# A minibinder for a putative gamma-glutamylcyclotransferase

The starting design is a helical minibinder of 69 residues, set against a putative gamma-glutamylcyclotransferase from the Parcubacteria group. All structures and binding effects described here are inferred by computation, not observed in experiments.

Target sequence: MEKLFVYGTLKEPEIQKEAVGRVMGGVPDSLKGWRKTEIFIEGEDYPVIVPDEKGIVDGLLLEVSPEELKTLDDYETEYKRMGVVLESGNKAWVYVVLKLL

Starting binder: NRRENREAWRETVEPKLAHAEGASEAEIVELMEEMNAFLKAMLAAGDEEAYEKRRRTRRRFLRENGLIQ

Modelled complex:
């Protein structure tokens, strides 16, 4: 099983069902050194996180299969995955915009 | 109003775009956020011509700086 930290629409059970066919649940966690903002594209805001030494992002830590992670990569077409260490000490994947990796 | 939005973009955004090559990550994100606000203002004013033109400029900026593919 892989660990994935989510901070946007993937926190919602309905979106989890749409994306991978099940409610993944998860536990609260947070990521220090980042802040949440948006990119406004074609009339809509898309959540992203950006580096910020004073920032923290609250979210959910999900457990996903490798197959589900591939499905999520296709669902999150404008993002890339990177590895992080959460406030809990858990190592996890997180979706970010490309260059901030 | 439409004229004010266009003038403010030219006076604040365009100089920052001209100097973006040496900009920090924080400066790039702040400019992106500033452009968000302008695009929203242009849509709210019904200024489709300004919106489409600035939307394309912003998309190029975002791609060049790795904020979108």
């Amino acid at each position: 099983m892989e660990k994935l930290f989510v901070y946007g629409t993937l926190k919602e059970p309905e979106i989890q069902k749409e994306a991978v066919g099940r409610v993944m649940g998860g536990v609260p966690d947070s990521l220090k050194g980042w802040r949440k903002t948006e990119i406004f594209i074609e009339g809509e805001d898309y959540p992203v996180i950006v580096p910020d030494e004073k920032g923290i992002v609250d979210g959910l830590l999900l457990e996903v299969s490798p197959e589900e992670l591939k499905t999520l990569d296709d669902y999150e077409t404008e993002y890339k995955r990177m590895g992080v260490v959460l406030e809990s000490g858990n190592k996890a994947w997180v979706y970010v915009v490309l260059k901030l990796l | 109003n439409r004229r004010e939005n266009r003038e403010a973009w030219r006076e604040t955004v365009e100089p920052k775009l001209a100097h973006a090559e040496g900009a920090s990550e924080a400066e790039i994100v702040e400019l992106m956020e500033e452009m968000n606000a302008f695009l929203k203002a242009m849509l709210a004013a019904g200024d489709e011509e300004a919106y489409e033109k600035r939307r394309r400029t912003r998309r190029r900026f975002l791609r060049e700086n790795g904020l979108i593919q």

The binder's second helix lies along a target strand. Binder E33 pairs with target R35, binder M32 and N36 meet the middle of the strand, and binder L39, K40 and L43 gather around target F40. From helix 3, binder R58 hydrogen-bonds to that phenylalanine's backbone. Binder V29 rests on target V50, while the binder's C-terminal loop runs beside target V97 to L100.

Each round makes a substitution in the incumbent, the best design so far.

Round 1. Q69R changes the binder's last residue, a glutamine that only grazes target T77 and E78. In the Q69R variant, binding is predicted to be stronger than in the starting design, and it becomes the incumbent. The arginine hydrogen-bonds to the backbone of target T77, makes a backbone hydrogen bond with E78, and lies against E78 and L98. These contacts probably secure a loosely held chain end.

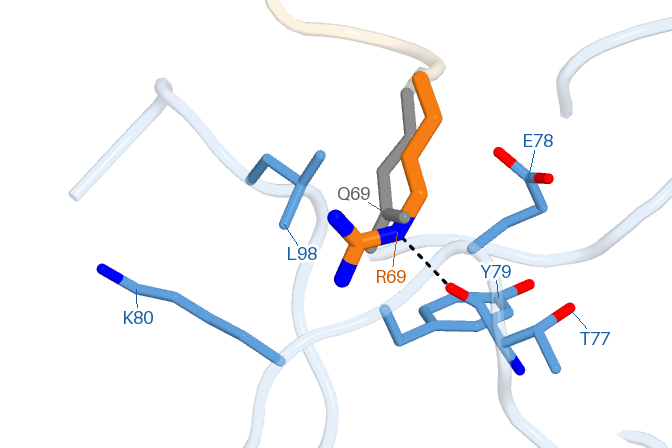
Q69R beside target T77, E78 and L98, with the old side chain gray, the new one orange and target residues blue. Here and below, any dashes link polar atoms that lie close in one sampled model; the text goes by what most predictions agree on, which may be fewer bonds.

Round 2. K40R replaces a helix 2 lysine that leans on target F40 and forms a salt bridge with D45. With K40R in place, the binder is predicted to underperform the incumbent, so lysine stays. Arginine keeps those contacts and adds a salt bridge to target E38, but binder L43 loses touch with target F40. The lost packing may outweigh the added charge pair in this design.

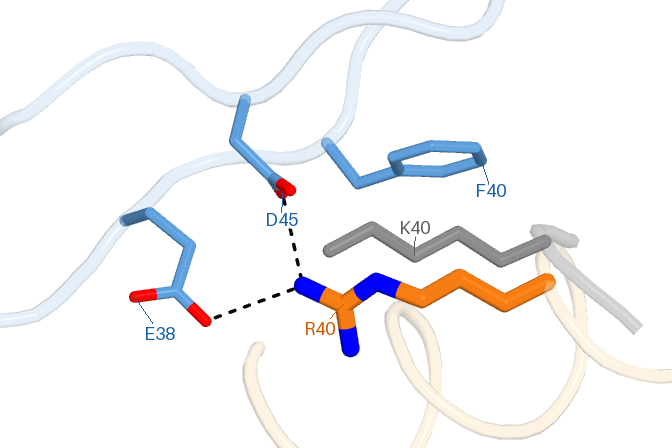
K40R with target E38, F40 and D45.

Round 3. L43K puts a charged side chain in place of a helix 2 leucine that rests against target F40. With L43K, the binder is expected to hold the target far less tightly, and the substitution is dropped. The variant cannot be placed reliably on the target, so its contacts are unknown. Lysine is plausibly a poor substitute for leucine's nonpolar surface beside an aromatic ring.

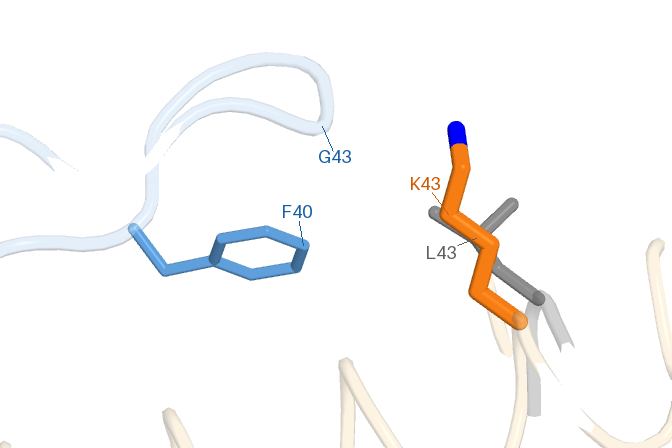
L43K with target F40 and G43.

Round 4. R69Y exchanges the terminal arginine, which engages target T77, E78 and L98, for tyrosine. Against the target, the R69Y variant is predicted to perform far worse than the incumbent and is set aside. Tyrosine instead lies against target K80 and hydrogen-bonds to it. Helix 3 gains contacts, but binder M32 leaves target E38 and I39, and binder N36 loses its hydrogen bond to the target F40 backbone. The binder seems to shift at the expense of its hold on the strand.

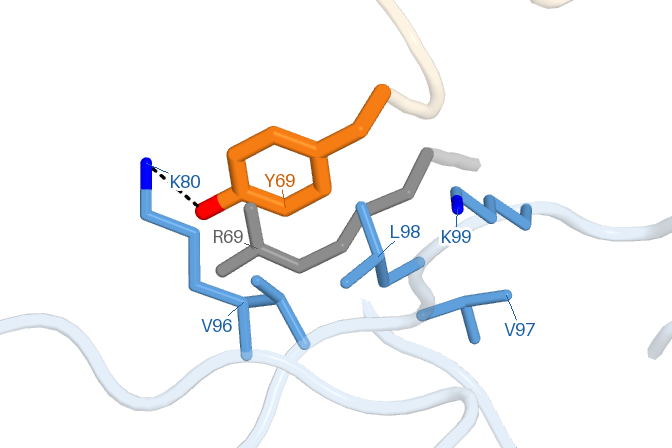
R69Y near target K80 and V96 to K99, with the old binder laid onto the new pose.

Round 5. L67I swaps a leucine in the terminal loop, in contact with target V97, for its isomer. In the L67I variant, computed binding is far weaker than in the incumbent, so leucine remains. Isoleucine still meets target V97, but binder G66 loses its backbone hydrogen bond with target L98, and binder M32 parts from target E38. Branching closer to the main chain may prevent the loop from lining up with the target backbone.

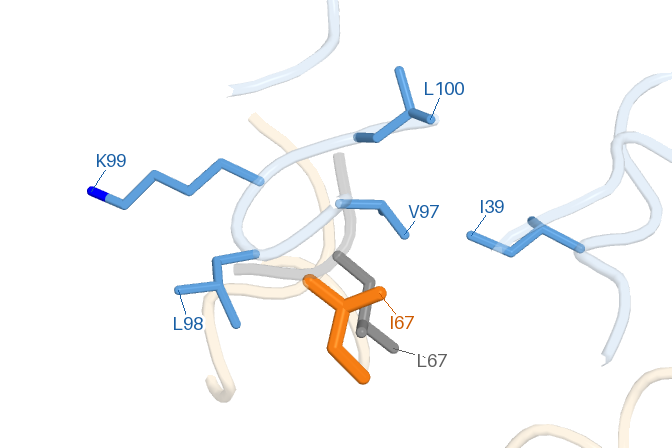
L67I with target I39 and V97 to L100.

Round 6. R69H puts histidine in place of the arginine that holds target T77, E78 and L98. With R69H in place, the modelled binder underperforms the incumbent and is not kept. Histidine preserves the contacts with target E78 and L98 but misses the T77 backbone, and the hydrogen bond between binder G66 and target L98 disappears. New contacts from binder V29 to target L100 and binder K40 to target E38 apparently do not make up for a looser tail.

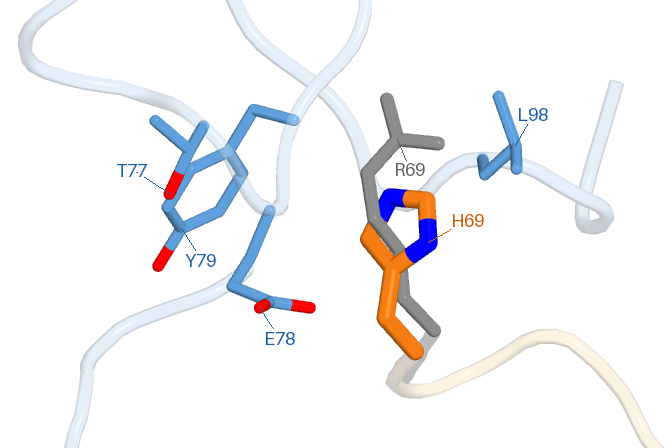
R69H with target T77, E78, Y79 and L98.

Round 7. L39Y enlarges a helix 2 residue that sits against target F40. With L39Y, the binder is predicted to bind about as tightly as before, and the incumbent stands. Tyrosine still meets target F40, and salt bridges appear from binder K40 to target E38 and from binder R55 and R59 to target E42. The contacts do not explain why these additions bring no gain.

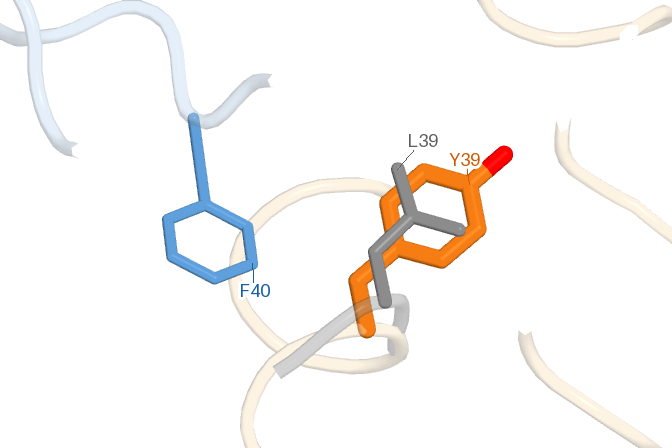
L39Y with target F40.

Round 8. N65Q lengthens an asparagine at the end of helix 3 that only brushes target K99. Against the target, the N65Q variant is computed to perform far worse than the incumbent and is discarded. Glutamine's contact with target K99 is equally faint, but binder G66 loses its backbone bond to target L98, and binder M32 loses target E38. Asparagine often shapes the turn at a helix end, so it may help position the loop that follows.

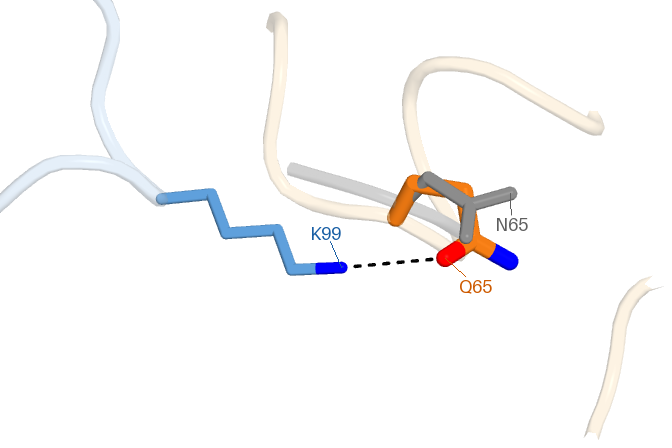
N65Q with target K99.

Round 9. E64T changes a helix 3 glutamate that has no lasting contact with the target. In the E64T variant, predicted binding is about as strong as in the incumbent, which is retained. Threonine does not engage the target either, which probably explains why removing the charge matters little.

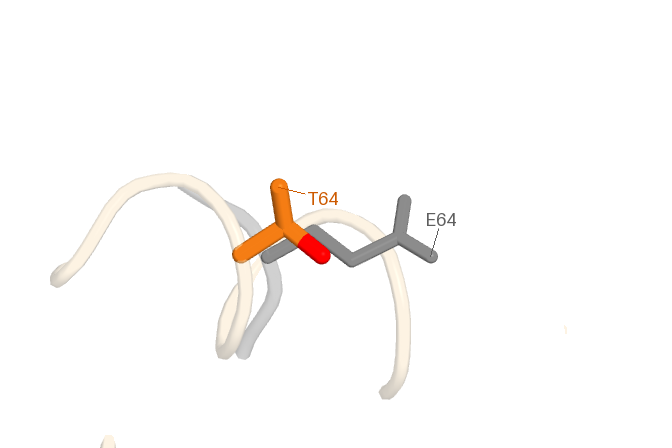
E64T, with no target residue close enough to be drawn.

Round 10. E33Y replaces the helix 2 glutamate that forms a salt bridge with target R35 and a hydrogen bond with T37. With E33Y in place, the binder is expected to fall far short of the incumbent, so glutamate stays. No dependable bound arrangement emerges. A bulky, neutral ring cannot reproduce the charge pair and may also crowd the strand.

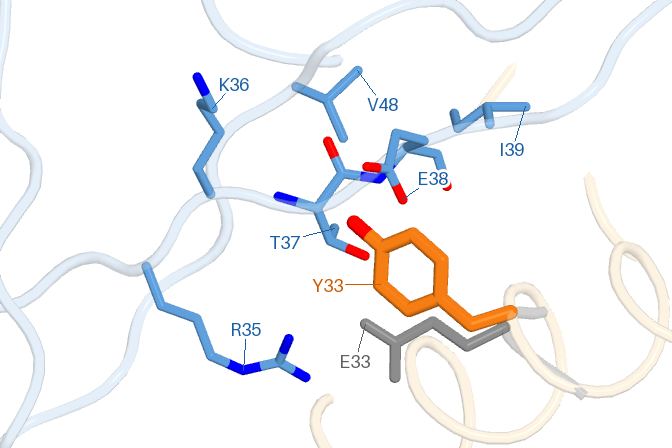
E33Y near target R35, T37 and V48, with the variant laid onto the earlier design's pose.

Round 11. M32P introduces proline into helix 2, where methionine lies across target E38 and I39. With M32P, the binder is predicted to bind far less tightly, and the incumbent is unchanged. The variant's position on the target is uncertain. Proline lacks the backbone amide hydrogen that a helix relies on, so it probably distorts the main binding helix while also removing methionine's packing.

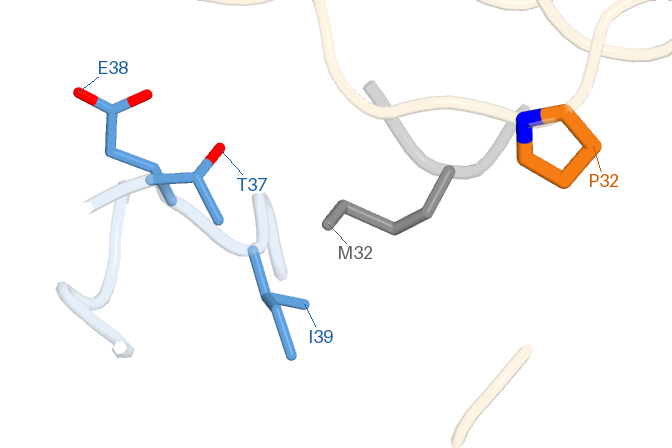
M32P near target T37, E38 and I39, with the variant laid onto the earlier design's pose.

Round 12. E25F places phenylalanine early in helix 2, where glutamate touches target L100. Against the target, the E25F variant is predicted to perform better than the incumbent and takes its place, carrying Q69R along. The ring nestles against target V50, P51, K99 and L100, and binder R55 gains a salt bridge with target E42. The largely nonpolar patch around the ring likely suits an aromatic group better than a carboxylate, which is costly to remove from water.

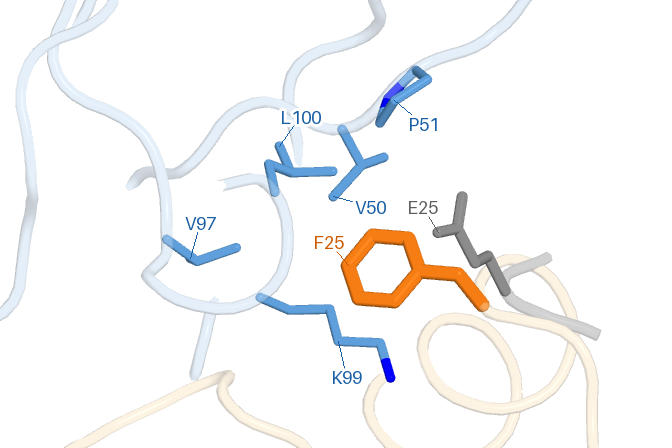
E25F with target V50, P51, K99 and L100.

Round 13. L39S trades the leucine beside target F40 for a small polar residue. In the L39S variant, modelled binding is stronger than in the incumbent, so E25F/L39S/Q69R goes forward. Serine still touches target F40, while binder Y51 hydrogen-bonds to the target G43 backbone, binder R59 meets target I41, and binder L62 meets target I39. Since tyrosine here made little difference, bulk seems unnecessary, and a small side chain may let helix 3 settle against the target.

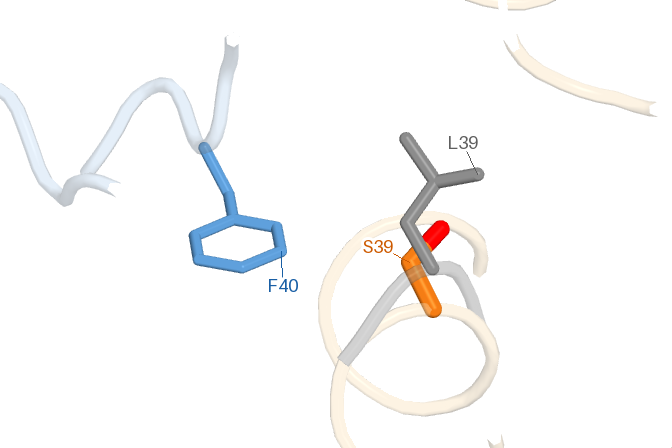
L39S with target F40.

Round 14. N36L replaces the helix 2 asparagine that hydrogen-bonds to the backbone of target E38 and F40 and also rests against F40. With N36L in place, the binder is computed to underperform the incumbent by a wide margin, so asparagine stays. The complex is too uncertain for its contacts to be read. Leucine is similar in size, but its side chain cannot hydrogen-bond, which probably leaves the strand's polar backbone without a partner.

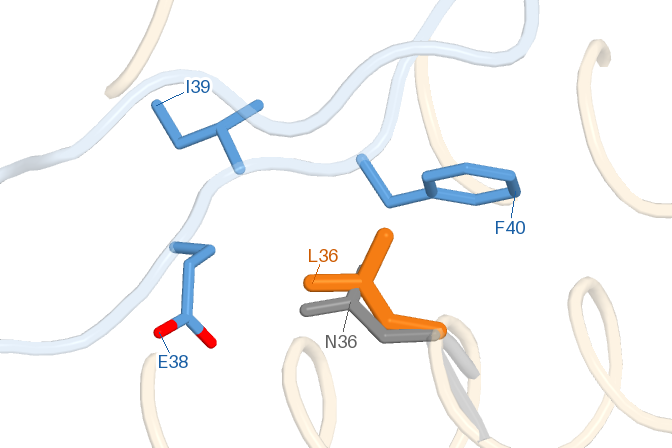
N36L near target E38, I39 and F40, with the variant laid onto the earlier design's pose.

Round 15. K40R returns, now in a binder carrying F25 and S39, where the lysine still contacts target F40 and D45. With K40R, this binder is expected to bind about as tightly as the incumbent, which is kept. Arginine again bridges target E38 and D45 and touches F40, while binder Y51 gains a hydrogen bond to the target E42 backbone and binder L62 reaches target I41. This time binder L43 keeps its contact, which may be why the penalty of round 2 is absent.

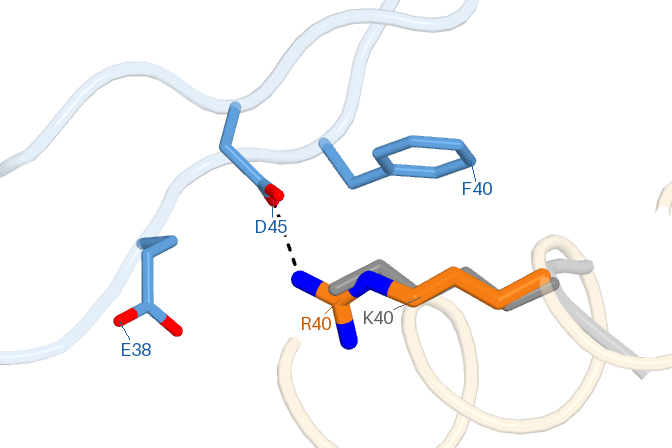
K40R with target E38, F40 and D45.

Round 16. K40E reverses the charge of that same lysine, the neighbor of target F40 and partner of D45. Against the target, the K40E variant is predicted to fare far worse than the incumbent and is dropped. No trustworthy binding geometry is found. Glutamate would face acidic target D45 and E38, so repulsion likely replaces the attraction that lysine and arginine both provide.

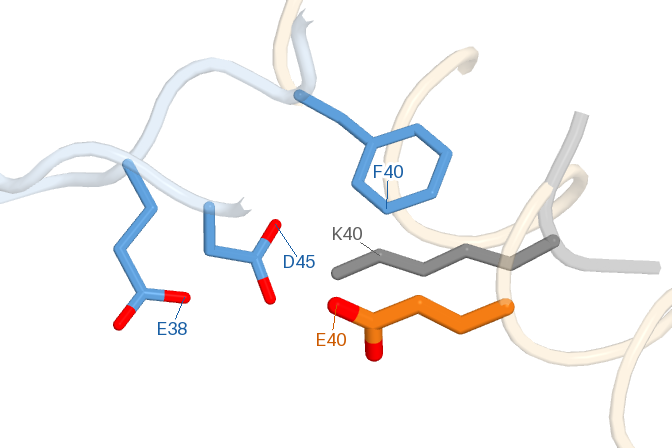
K40E with target E38, F40 and D45.

Round 17. V29S puts serine in place of the helix 2 valine seated on target V50. In the V29S variant, computed binding is far weaker than in the incumbent, so valine remains. Serine only skims target R35 and V50, although binder R58 gains packing against target F40. The smaller, polar side chain probably leaves a gap in the nonpolar surface next to binder F25.

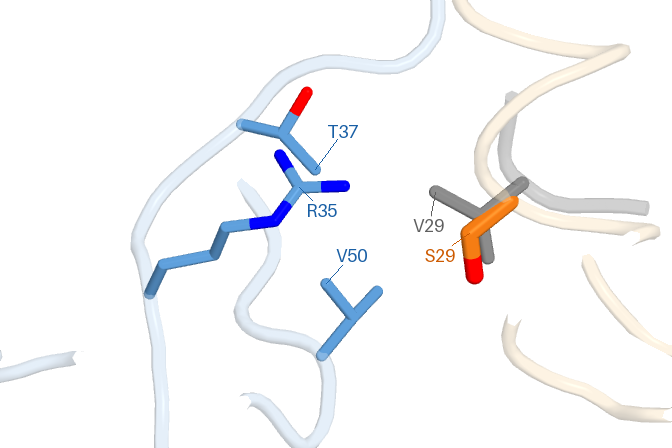
V29S with target R35, T37 and V50.

Round 18. R69N shortens the terminal arginine, which contacts target T77, E78 and L98 and now sits near the positive charge of target K80. With R69N in place, the binder is predicted to roughly match the incumbent, and arginine is retained. Asparagine keeps the hydrogen bonds to target T77 and E78 and still lies against E78, but gives up packing with T77 and L98. Relief of charge repulsion may offset that loss, and the hydrogen bonds seem to matter more than a positive charge.

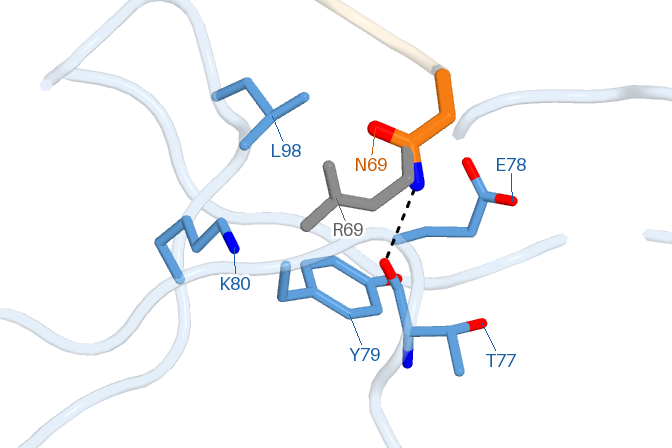
R69N with target T77, E78, K80 and L98.

The best design overall is E25F/L39S/Q69R. It is predicted to bind far better than the starting design, and its interface is modelled with confidence.

Final binder: NRRENREAWRETVEPKLAHAEGASFAEIVELMEEMNAFSKAMLAAGDEEAYEKRRRTRRRFLRENGLIR

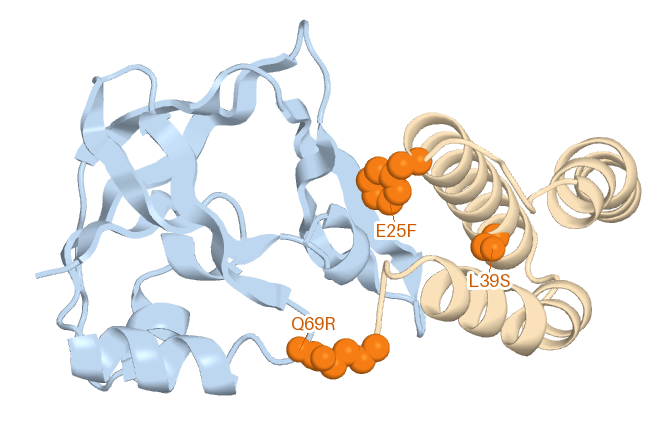
The whole final complex, with the target pale blue, the binder pale orange and the E25F/L39S/Q69R side chains as orange spheres.

The predictions favor a binder whose second helix matches the target strand from R35 to I41. That means glutamate at binder position 33 for target R35 and T37, asparagine at binder 36 for the strand backbone, and methionine at binder 32 in an unbroken helix. They also favor nonpolar cover, with binder F25 and V29 around target V50 and binder L43 on target F40. Binder position 40 calls for a positive charge facing target D45, where lysine does at least as well as arginine. Serine is preferred at binder 39, perhaps because it lets helix 3 join the interface.

At the binder's tail, the predictions favor keeping N65 and L67, along with the backbone pairing of binder G66 with target L98 and K99. Binder position 69 does best with a residue that hydrogen-bonds to the target T77 backbone, as arginine and asparagine do. The binder substitutions to avoid are proline at 32, tyrosine at 33, leucine at 36, an acid at 40, polar replacements at 29 or 43, and aromatic rings at 69. Even conservative changes at 65 and 67 carry a large predicted cost, and extra salt bridges alone do not assure a predicted gain.